User: The target is an L,D-TPase catalytic domain-containing protein from Alphaproteobacteria, and the binder is a nanobody.

Target: MDVVVSRSGIGKIGNFRFKCCLGRRGVAYEKSEGDHKTPIGTFPLRYIMYRKDRIKKPKTNLSVYTIKKNHGCCDNPNGTNYNKIYIKKGTIDKESLWRKDFLYNIIIVIGYNDQPIQKGKGSAIFIHLSTKKYNPTKGCIGLHLKDMKKLLSYNLRNIKII

Starting binder: QVQLQESGGGLVQPGGSLRLSCIASGRTDSIDSMGWFRQVPGKERTFVSGIELIDDETYYVNSVKGRFTISRDRAKNTVYLQMNSLKPEDTAVYYCAADYDGSNNLYWGQGTQVTVSS

In silico complex, binder last:
């Protein structure tokens, strides 16, 4: 089943509707890195990553991986790992998936700009947990934990952002 | 901005119970989640339990699930950790933590000692 997310911050799958937040500057047909916009289009939902030290393994049809302290996602368009989840070398926490807060306790990786990767077209677009007040993101989609748990109960395939 | 004050620690025998409290004060309207971490000397703080303040959804590390219960009193800005069936391995300093406004940081209390021994 496909998840539909509107620019107004409403998600839908089957009969389930939920509030969500998006990029602070709205949505874009032609996104660029750093524009704080959520990409318009239809993209596959690739897999889940979660904090095993904080939550039990989510039940889902998607592949599930743990977030490690050394996991990163590169947002530098000139980097060889641009828009890839990779094992970081060193201690620099910029790009880190191992956040101190709870926002990345569970994330769904969206297949945006990943086959093939085009430099500068945007990176690191996830579905993750939002703040209580749905604070805007830099381009990701955020929702509350209760809604994330219910969303993961569906047979997930794609996200359509309109 | 946010201040957290723990209480309720102490010395108990194995199998005993304690209830920890954490009162939040200051700018509490932007706290998204609160929870408990614990630390044994010489080791990093490790997660124990948490609660989302918007929908009361809870988190537990596997080693405490079924023994510990996190809850909150919205009117008192207070989060509780009911600890039952305590074991010597639960001995630690317990810290209250608050996840404030998506800051990629946590606010911490001063900690309260829990000691489980005969």
């Amino acid at each position: 089943m496909d998840v539909v997310v509107s620019r107004s911050g409403i998600g839908k799958i089957g009969n389930f509707r939920f509030k969500c937040c998006l990029g602070r500057r709205g949505v874009a047909y032609e996104k660029s890195e750093g524009d704080h916009k959520t990409p318009i289009g239809t993209f596959p939902l690739r897999y889940i990553m979660y904090r095993k030290d904080r939550i039990k393994k989510p039940k889902t049809n998607l592949s599930v991986y743990t977030i490690k302290k050394n996991h990163g996602c590169c947002d530098n368009p000139n980097g060889t790992n641009y828009n890839k989840i990779y094992i970081k070398k060193g201690t620099i926490d910029k790009e880190s998936l191992w956040r101190k807060d709870f926002l990345y306790n569970i994330i769904i990786v969206i297949g945006y700009n990943d086959q093939p990767i085009q430099k500068g077209k945007g990176s690191a677009i996830f579905i993750h947990l939002s703040t209580k007040k749905y604070n805007p993101t830099k381009g990701c989609i955020g929702l509350h934990l209760k809604d994330m748990k219910k969303l993961l109960s569906y047979n997930l395939r794609n996200i359509k952002i309109i | 901005q946010v201040q957290l004050q723990e209480s309720g620690g102490g010395l108990v025998q194995p199998g005993g119970s304690l209830r920890l409290s954490c009162i939040a004060s200051g700018r509490t309207d932007s706290i998204d989640s609160m929870g408990w971490f614990r630390q044994v000397p010489g080791k990093e703080r490790t997660f124990v339990s948490g609660i989302e303040l918007i929908d009361d959804e809870t988190y537990y590390v596997n080693s405490v699930k079924g023994r510990f219960t996190i809850s909150r009193d919205r009117a008192k800005n207070t989060v509780y950790l009911q600890m039952n069936s305590l074991k010597p391995e639960d001995t630690a300093v317990y810290y209250c933590a608050a996840d404030y406004d998506g800051s990629n940081n946590l606010y911490w209390g001063q900690g309260t000692q829990v000691t489980v021994s005969s």

Where do they meet?

Reply: At a lysine-rich surface made mostly of loops, with a short helical stretch. All structures and binding outcomes here are predictions, with no measurements behind them. Numbering runs sequentially along each chain, without an antibody scheme. Each mutant carries replacements in the binder and is compared with the template, the best design so far.

User: With leucine in place of Asp99 and arginine in place of Asn105, is the complex more or less stable?

Reply: Far less stable, by prediction. In CDR3, the binder's Asp99 hydrogen-bonds to the backbone of target Phe102, while its Asn105 only grazes the target. Leucine's side chain cannot make that bond, a possible cause, though the mutant has no reliable pose to inspect.

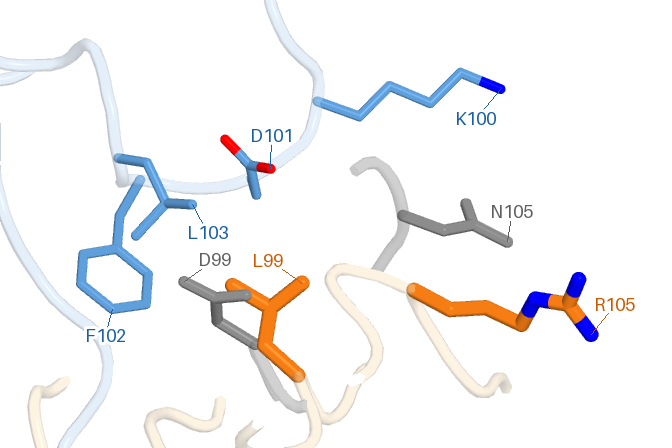
Leucine at 99 and arginine at 105 near target Lys100, Asp101 and Phe102, with old side chains gray, new ones orange and target residues blue. Dashes in these pictures mark polar contacts in a single prediction; some don't hold up in repeat predictions, and the text doesn't count them.

User: Is glycine in place of Tyr59, with histidine in place of Asn105, good or bad news?

Reply: Very bad news for predicted binding. Tyr59 in CDR2 rests against target Ile55, Phe102, Asn105 and Leu145. Glycine would leave that largely hydrophobic patch uncovered, which may be why no convincing complex emerges.

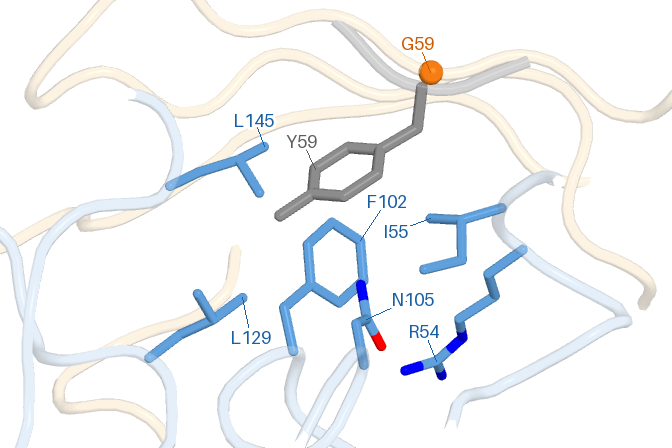
Glycine in place of Tyr59, overlaid on the template's pose near target Ile55, Phe102 and Leu145.

User: How does threonine in place of Asp101, with tryptophan in place of Asn104, fare?

Reply: Far worse in the model. The binder's Asp101 hydrogen-bonds to target Asn135, and its Asn104 to target Lys100 and Asp101. Bulky tryptophan may disrupt this polar network, but the mutant's placement is uncertain.

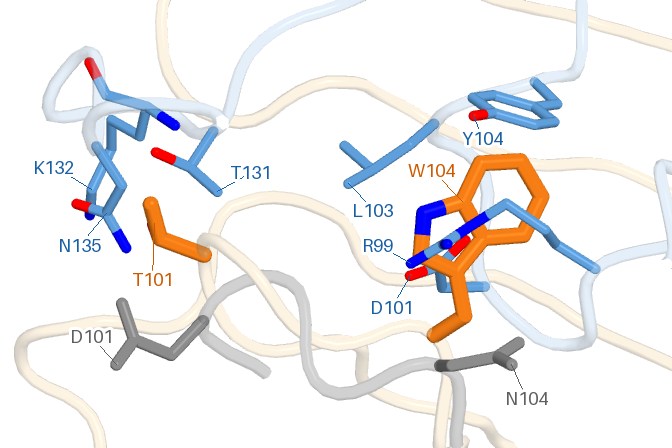
Tryptophan at 104 and threonine at 101, overlaid on the template's pose near target Arg99, Asp101 and Asn135.

User: Tell me what histidine in place of Asp55, with arginine in place of Ser103, does to affinity.

Reply: It raises predicted affinity, and this mutant becomes the template. His55 gives up aspartate's hydrogen bond to the backbone of target Lys146 but lies against both that lysine and His144. Position 103 still only brushes the target. Elsewhere, binder Ser30 bonds to target Lys133 and binder Phe37 meets target Phe102, while Tyr59 loses target Phe102 and Asn105. The histidine ring's packing may help, though neither replacement is tested alone.

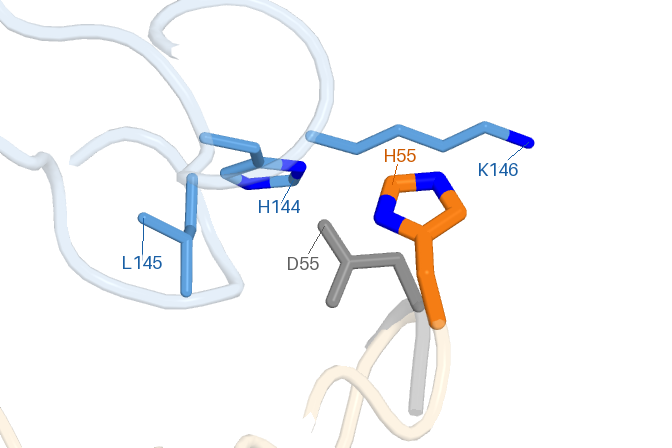
Histidine in place of Asp55 beside target His144, Leu145 and Lys146.

User: Would I regret ordering glutamate in place of Ile31 with tyrosine in place of Leu106?

Reply: Probably; computed binding gets much worse. Ile31 bonds through its backbone to target Lys132, and Leu106 sits against target Lys100 and Phe102. Tyrosine may be too large there, or glutamate may unsettle CDR1; without a dependable pose, both are guesses.

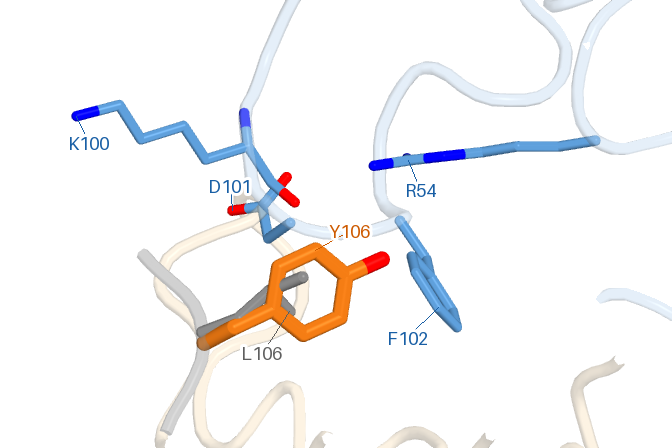
Tyrosine in place of Leu106, overlaid on the template's pose near target Lys100 and Phe102.

User: Does tyrosine in place of Ile54, with serine in place of Gly102, make the complex more or less stable?

Reply: Much less stable, as modelled. Tyr54 keeps isoleucine's partners, target Lys132 and His144, and Ser102 settles against target Leu103. However, binder Ser30 and Ile31 lose their hydrogen bonds to target Lys133 and Lys132, so the added bulk may displace CDR1.

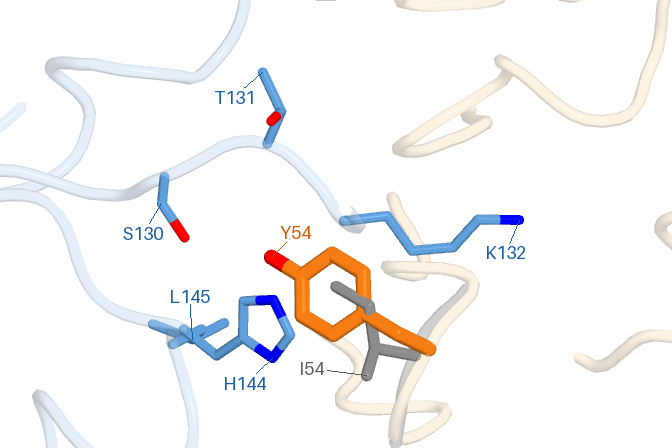
Tyrosine in place of Ile54 beside target Lys132 and His144.

User: What is the news for leucine in place of Asp99 with arginine in place of Asn104?

Reply: Very bad, the prediction says. The original side chains hydrogen-bond to the target backbone at Phe102 and Lys100. The mutant finds no trustworthy pose, plausibly because both attachments to that loop are disturbed.

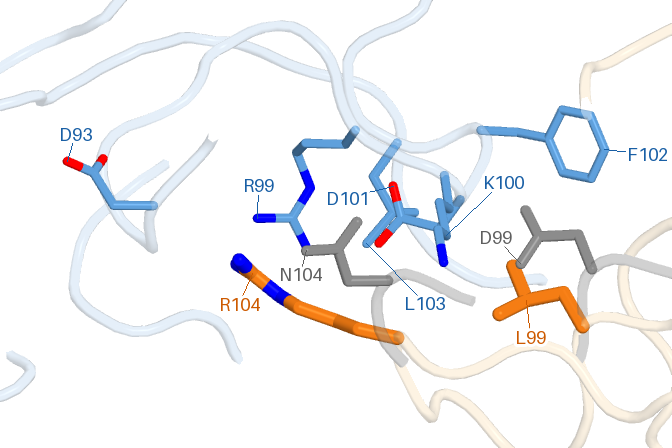
Arginine at 104 and leucine at 99 near target Arg99, Lys100, Asp101 and Phe102.

User: How does leucine in place of Asp29, with aspartate in place of Asn104, compare with the template?

Reply: It is predicted to fare far worse. Leu29 keeps the backbone bond to target Lys132 but loses the salt bridge to Lys133. Asp104 retains asparagine's contacts while bringing a negative charge close to target Asp101. Either electrostatic change could be responsible.

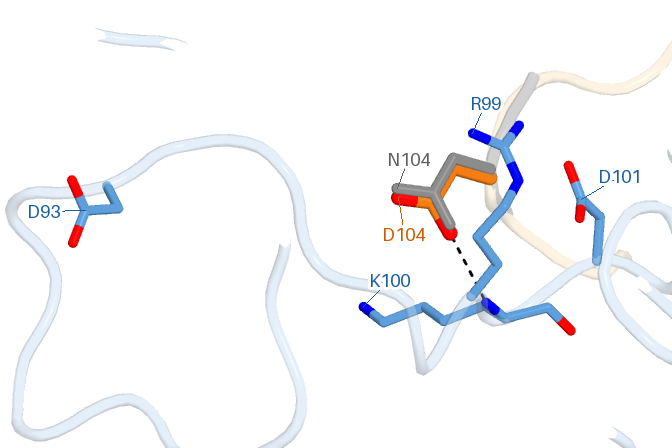
Aspartate in place of Asn104 near target Arg99, Lys100 and Asp101.

User: What does glycine in place of Asp32, with threonine in place of Arg103, do to affinity?

Reply: It leaves expected affinity about unchanged, so the template stays. Gly32 gives up contact with target Thr131 and a bond to the Lys132 backbone, while Thr103 remains peripheral. Binder Ile31 and Asp101 also lose hydrogen bonds. New contacts may compensate, including a backbone bond from binder Gly102 to target Arg99.

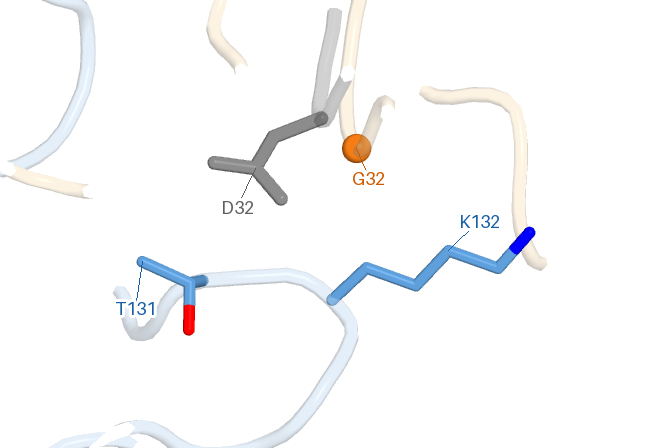
Glycine in place of Asp32 beside target Thr131 and Lys132.

User: Is asparagine in place of Tyr59, with glutamate in place of Asp99, an order I'd regret?

Reply: Probably; predicted binding falls sharply, and no clear pose remains. Asparagine is unlikely to cover target Ile55 and Leu145 as the ring does. Glutamate keeps the charge but may be too long for the bond to target Phe102.

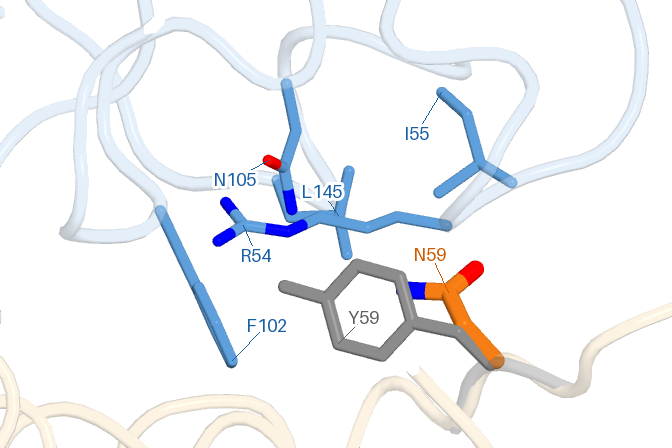
Asparagine in place of Tyr59, overlaid on the template's pose near target Ile55 and Leu145.

User: With asparagine in place of Ser33 and valine in place of Met34, is the complex more or less stable?

Reply: More stable, by prediction, and this becomes the template. Asn33 touches target Phe102 as serine does, and neither residue at 34 has a lasting target contact. Binder Asp99 gains packing against Phe102, while binder Asp101 loses its bond to target Asn135. A snugger fit around Phe102 is possible, but the contacts say little.

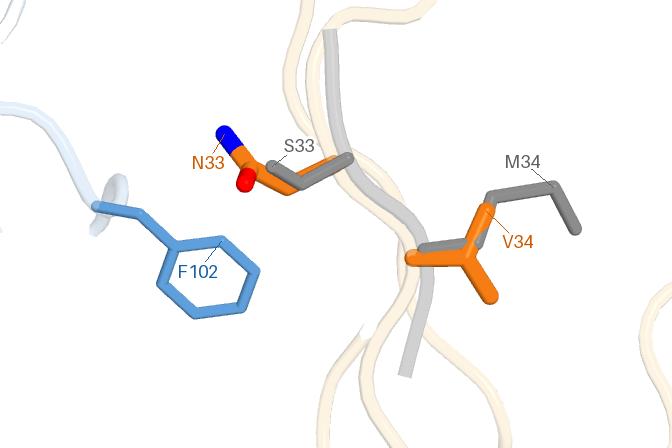
Asparagine at 33 and valine at 34, shown with target Phe102.

User: Is lysine in place of Asp99, with proline in place of Asp101, good or bad news?

Reply: Very bad news for modelled binding, with no credible pose. Lysine might seem suited to the nearby target Asp101, but it cannot accept a hydrogen bond from the Phe102 backbone as aspartate can. The binder's Asp101 now hardly contacts the target, though proline could distort CDR3.

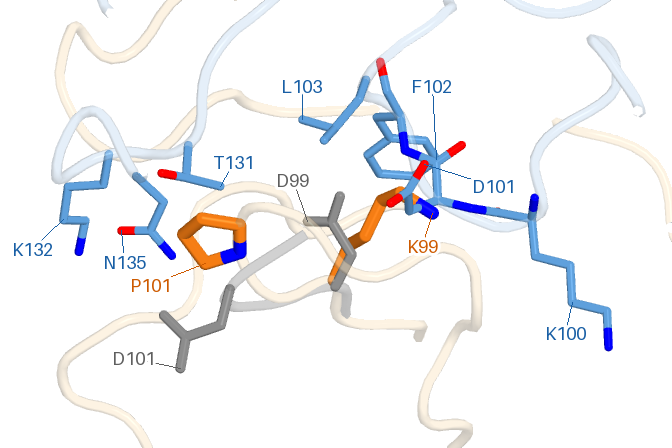
Lysine at 99 and proline at 101 near target Asp101, Phe102 and Asn135.

User: How does alanine in place of Asn33, with serine in place of Arg103, fare?

Reply: Far worse, as computed. Ala33 still meets target Phe102, and position 103 stays marginal. Binder Asp101 regains its bond to target Asn135, but binder Phe37 and Leu106 both lose Phe102, suggesting a looser enclosure around that ring.

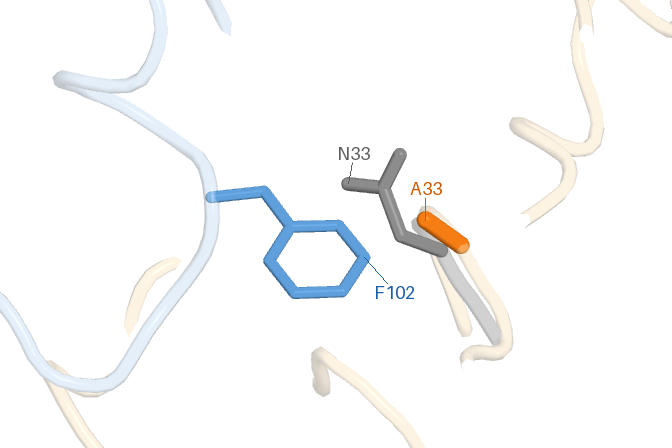
Alanine in place of Asn33 beside target Phe102.

User: Tell me what asparagine in place of Asp101, with isoleucine in place of Asn104, does to affinity.

Reply: It lowers predicted affinity. Ile104 keeps contact with target Arg99 and a backbone bond to target Asp101, but loses the bond to the Lys100 backbone. That loss may outweigh new hydrogen bonds from binder Asn101 to target Asn135 and from binder Asn105 to target Lys100.

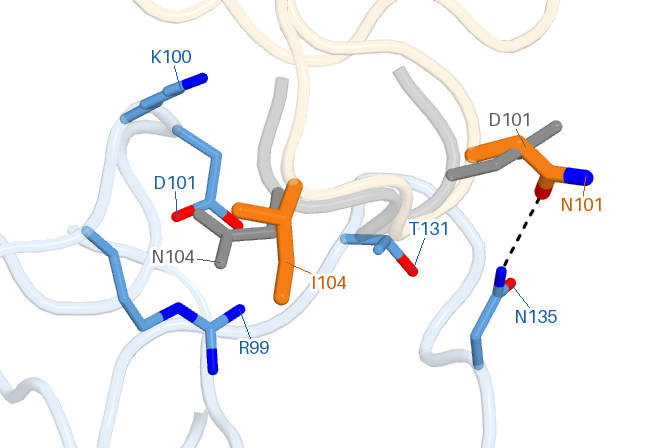
Isoleucine at 104 and asparagine at 101 near target Arg99, Lys100 and Asn135.

User: Would I regret aspartate in place of Asn33 with isoleucine in place of Val34?

Reply: Probably; binding is expected to worsen. Asp33 still touches target Phe102, and Ile34 makes no steady contact. Binder Ile31 loses its bond to target Lys132, while binder Asp101 recovers target Asn135. A charge beside the hydrophobic ring may be costly.

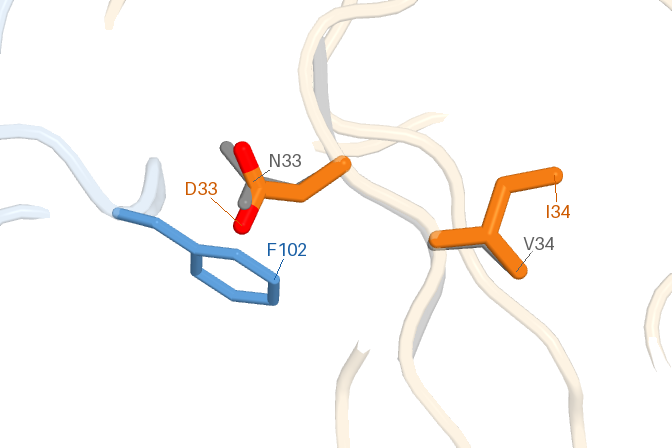
Aspartate at 33 and isoleucine at 34, shown with target Phe102.

User: With asparagine in place of both Asp32 and Gly102, is the complex more or less stable?

Reply: About equally stable in the model, so neither is kept. Asn32 preserves the contacts with target Thr131 and Lys132, suggesting that the charge is dispensable. Asn102 adds a bond to the backbone of target Pro136, and binder Asn104 one to that of target Asp101, perhaps offset by binder Ile31 losing its bond.

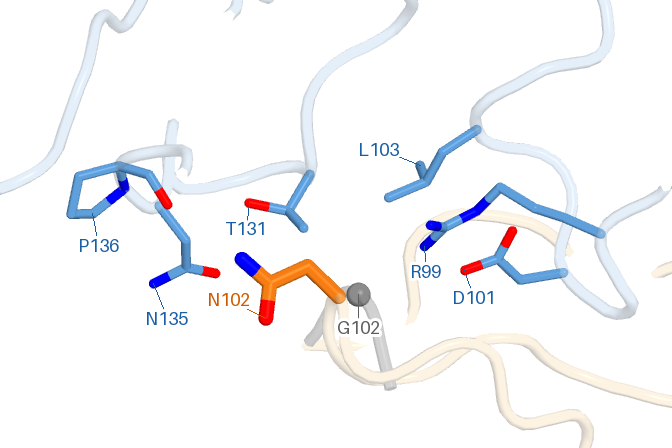
Asparagine in place of Gly102 near target Leu103, Asn135 and Pro136.

User: Is leucine in place of Ile54, with histidine in place of Leu106, good or bad news?

Reply: Very bad news for predicted binding. Both positions keep their partners, and His106 even adds a bond to the backbone of target Lys100. Binder Phe37 and Asp99, however, stop packing against target Phe102. That may matter more than the hydrogen bonds gained here and elsewhere.

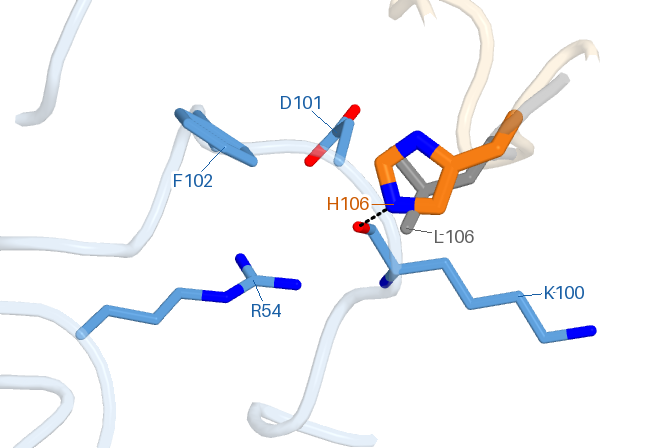
Histidine in place of Leu106 near target Lys100 and Phe102.

User: Which design comes out best overall?

Reply: The one carrying Asn33, Val34, His55 and Arg103, predicted to bind far better than the start, with a confidently modelled interface.

Final binder: QVQLQESGGGLVQPGGSLRLSCIASGRTDSIDNVGWFRQVPGKERTFVSGIELIHDETYYVNSVKGRFTISRDRAKNTVYLQMNSLKPEDTAVYYCAADYDGRNNLYWGQGTQVTVSS

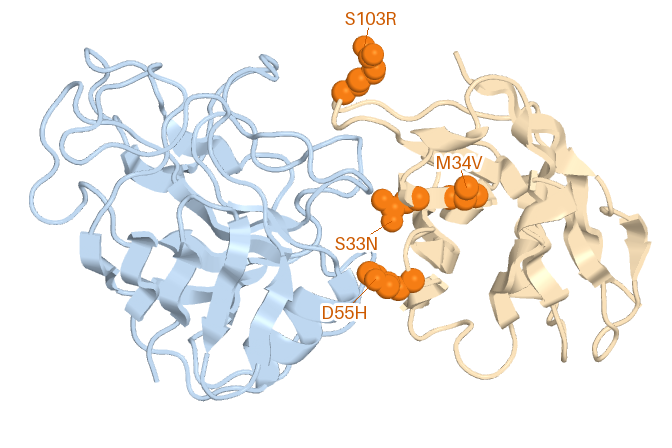
The final complex, with the target pale blue, the binder pale orange and side chains that differ from the start as orange spheres.

User: What does this target want from a binder?

Reply: Replacements come in pairs, so individual roles are inferred. The predictions favor enclosing target Phe102 with the binder's neutral Asn33 and hydrophobic Phe37, Phe47 and Leu106, while short, polar Asp99 and Asn104 bond to that target loop's backbone. In CDR2, they favor aromatic Tyr59 over target Ile55 and Leu145, and Ile54 and His55 against target His144. Binder Glu44 and Glu57 pair with target lysines, and the CDR1 backbone holds target Lys132.

Binder positions 32, 102 and 103 tolerate some change. The predictions argue against replacing Asp99 or Asn104, shrinking Tyr59, putting rings at 54 or 106, or trading packing around target Phe102 for extra hydrogen bonds.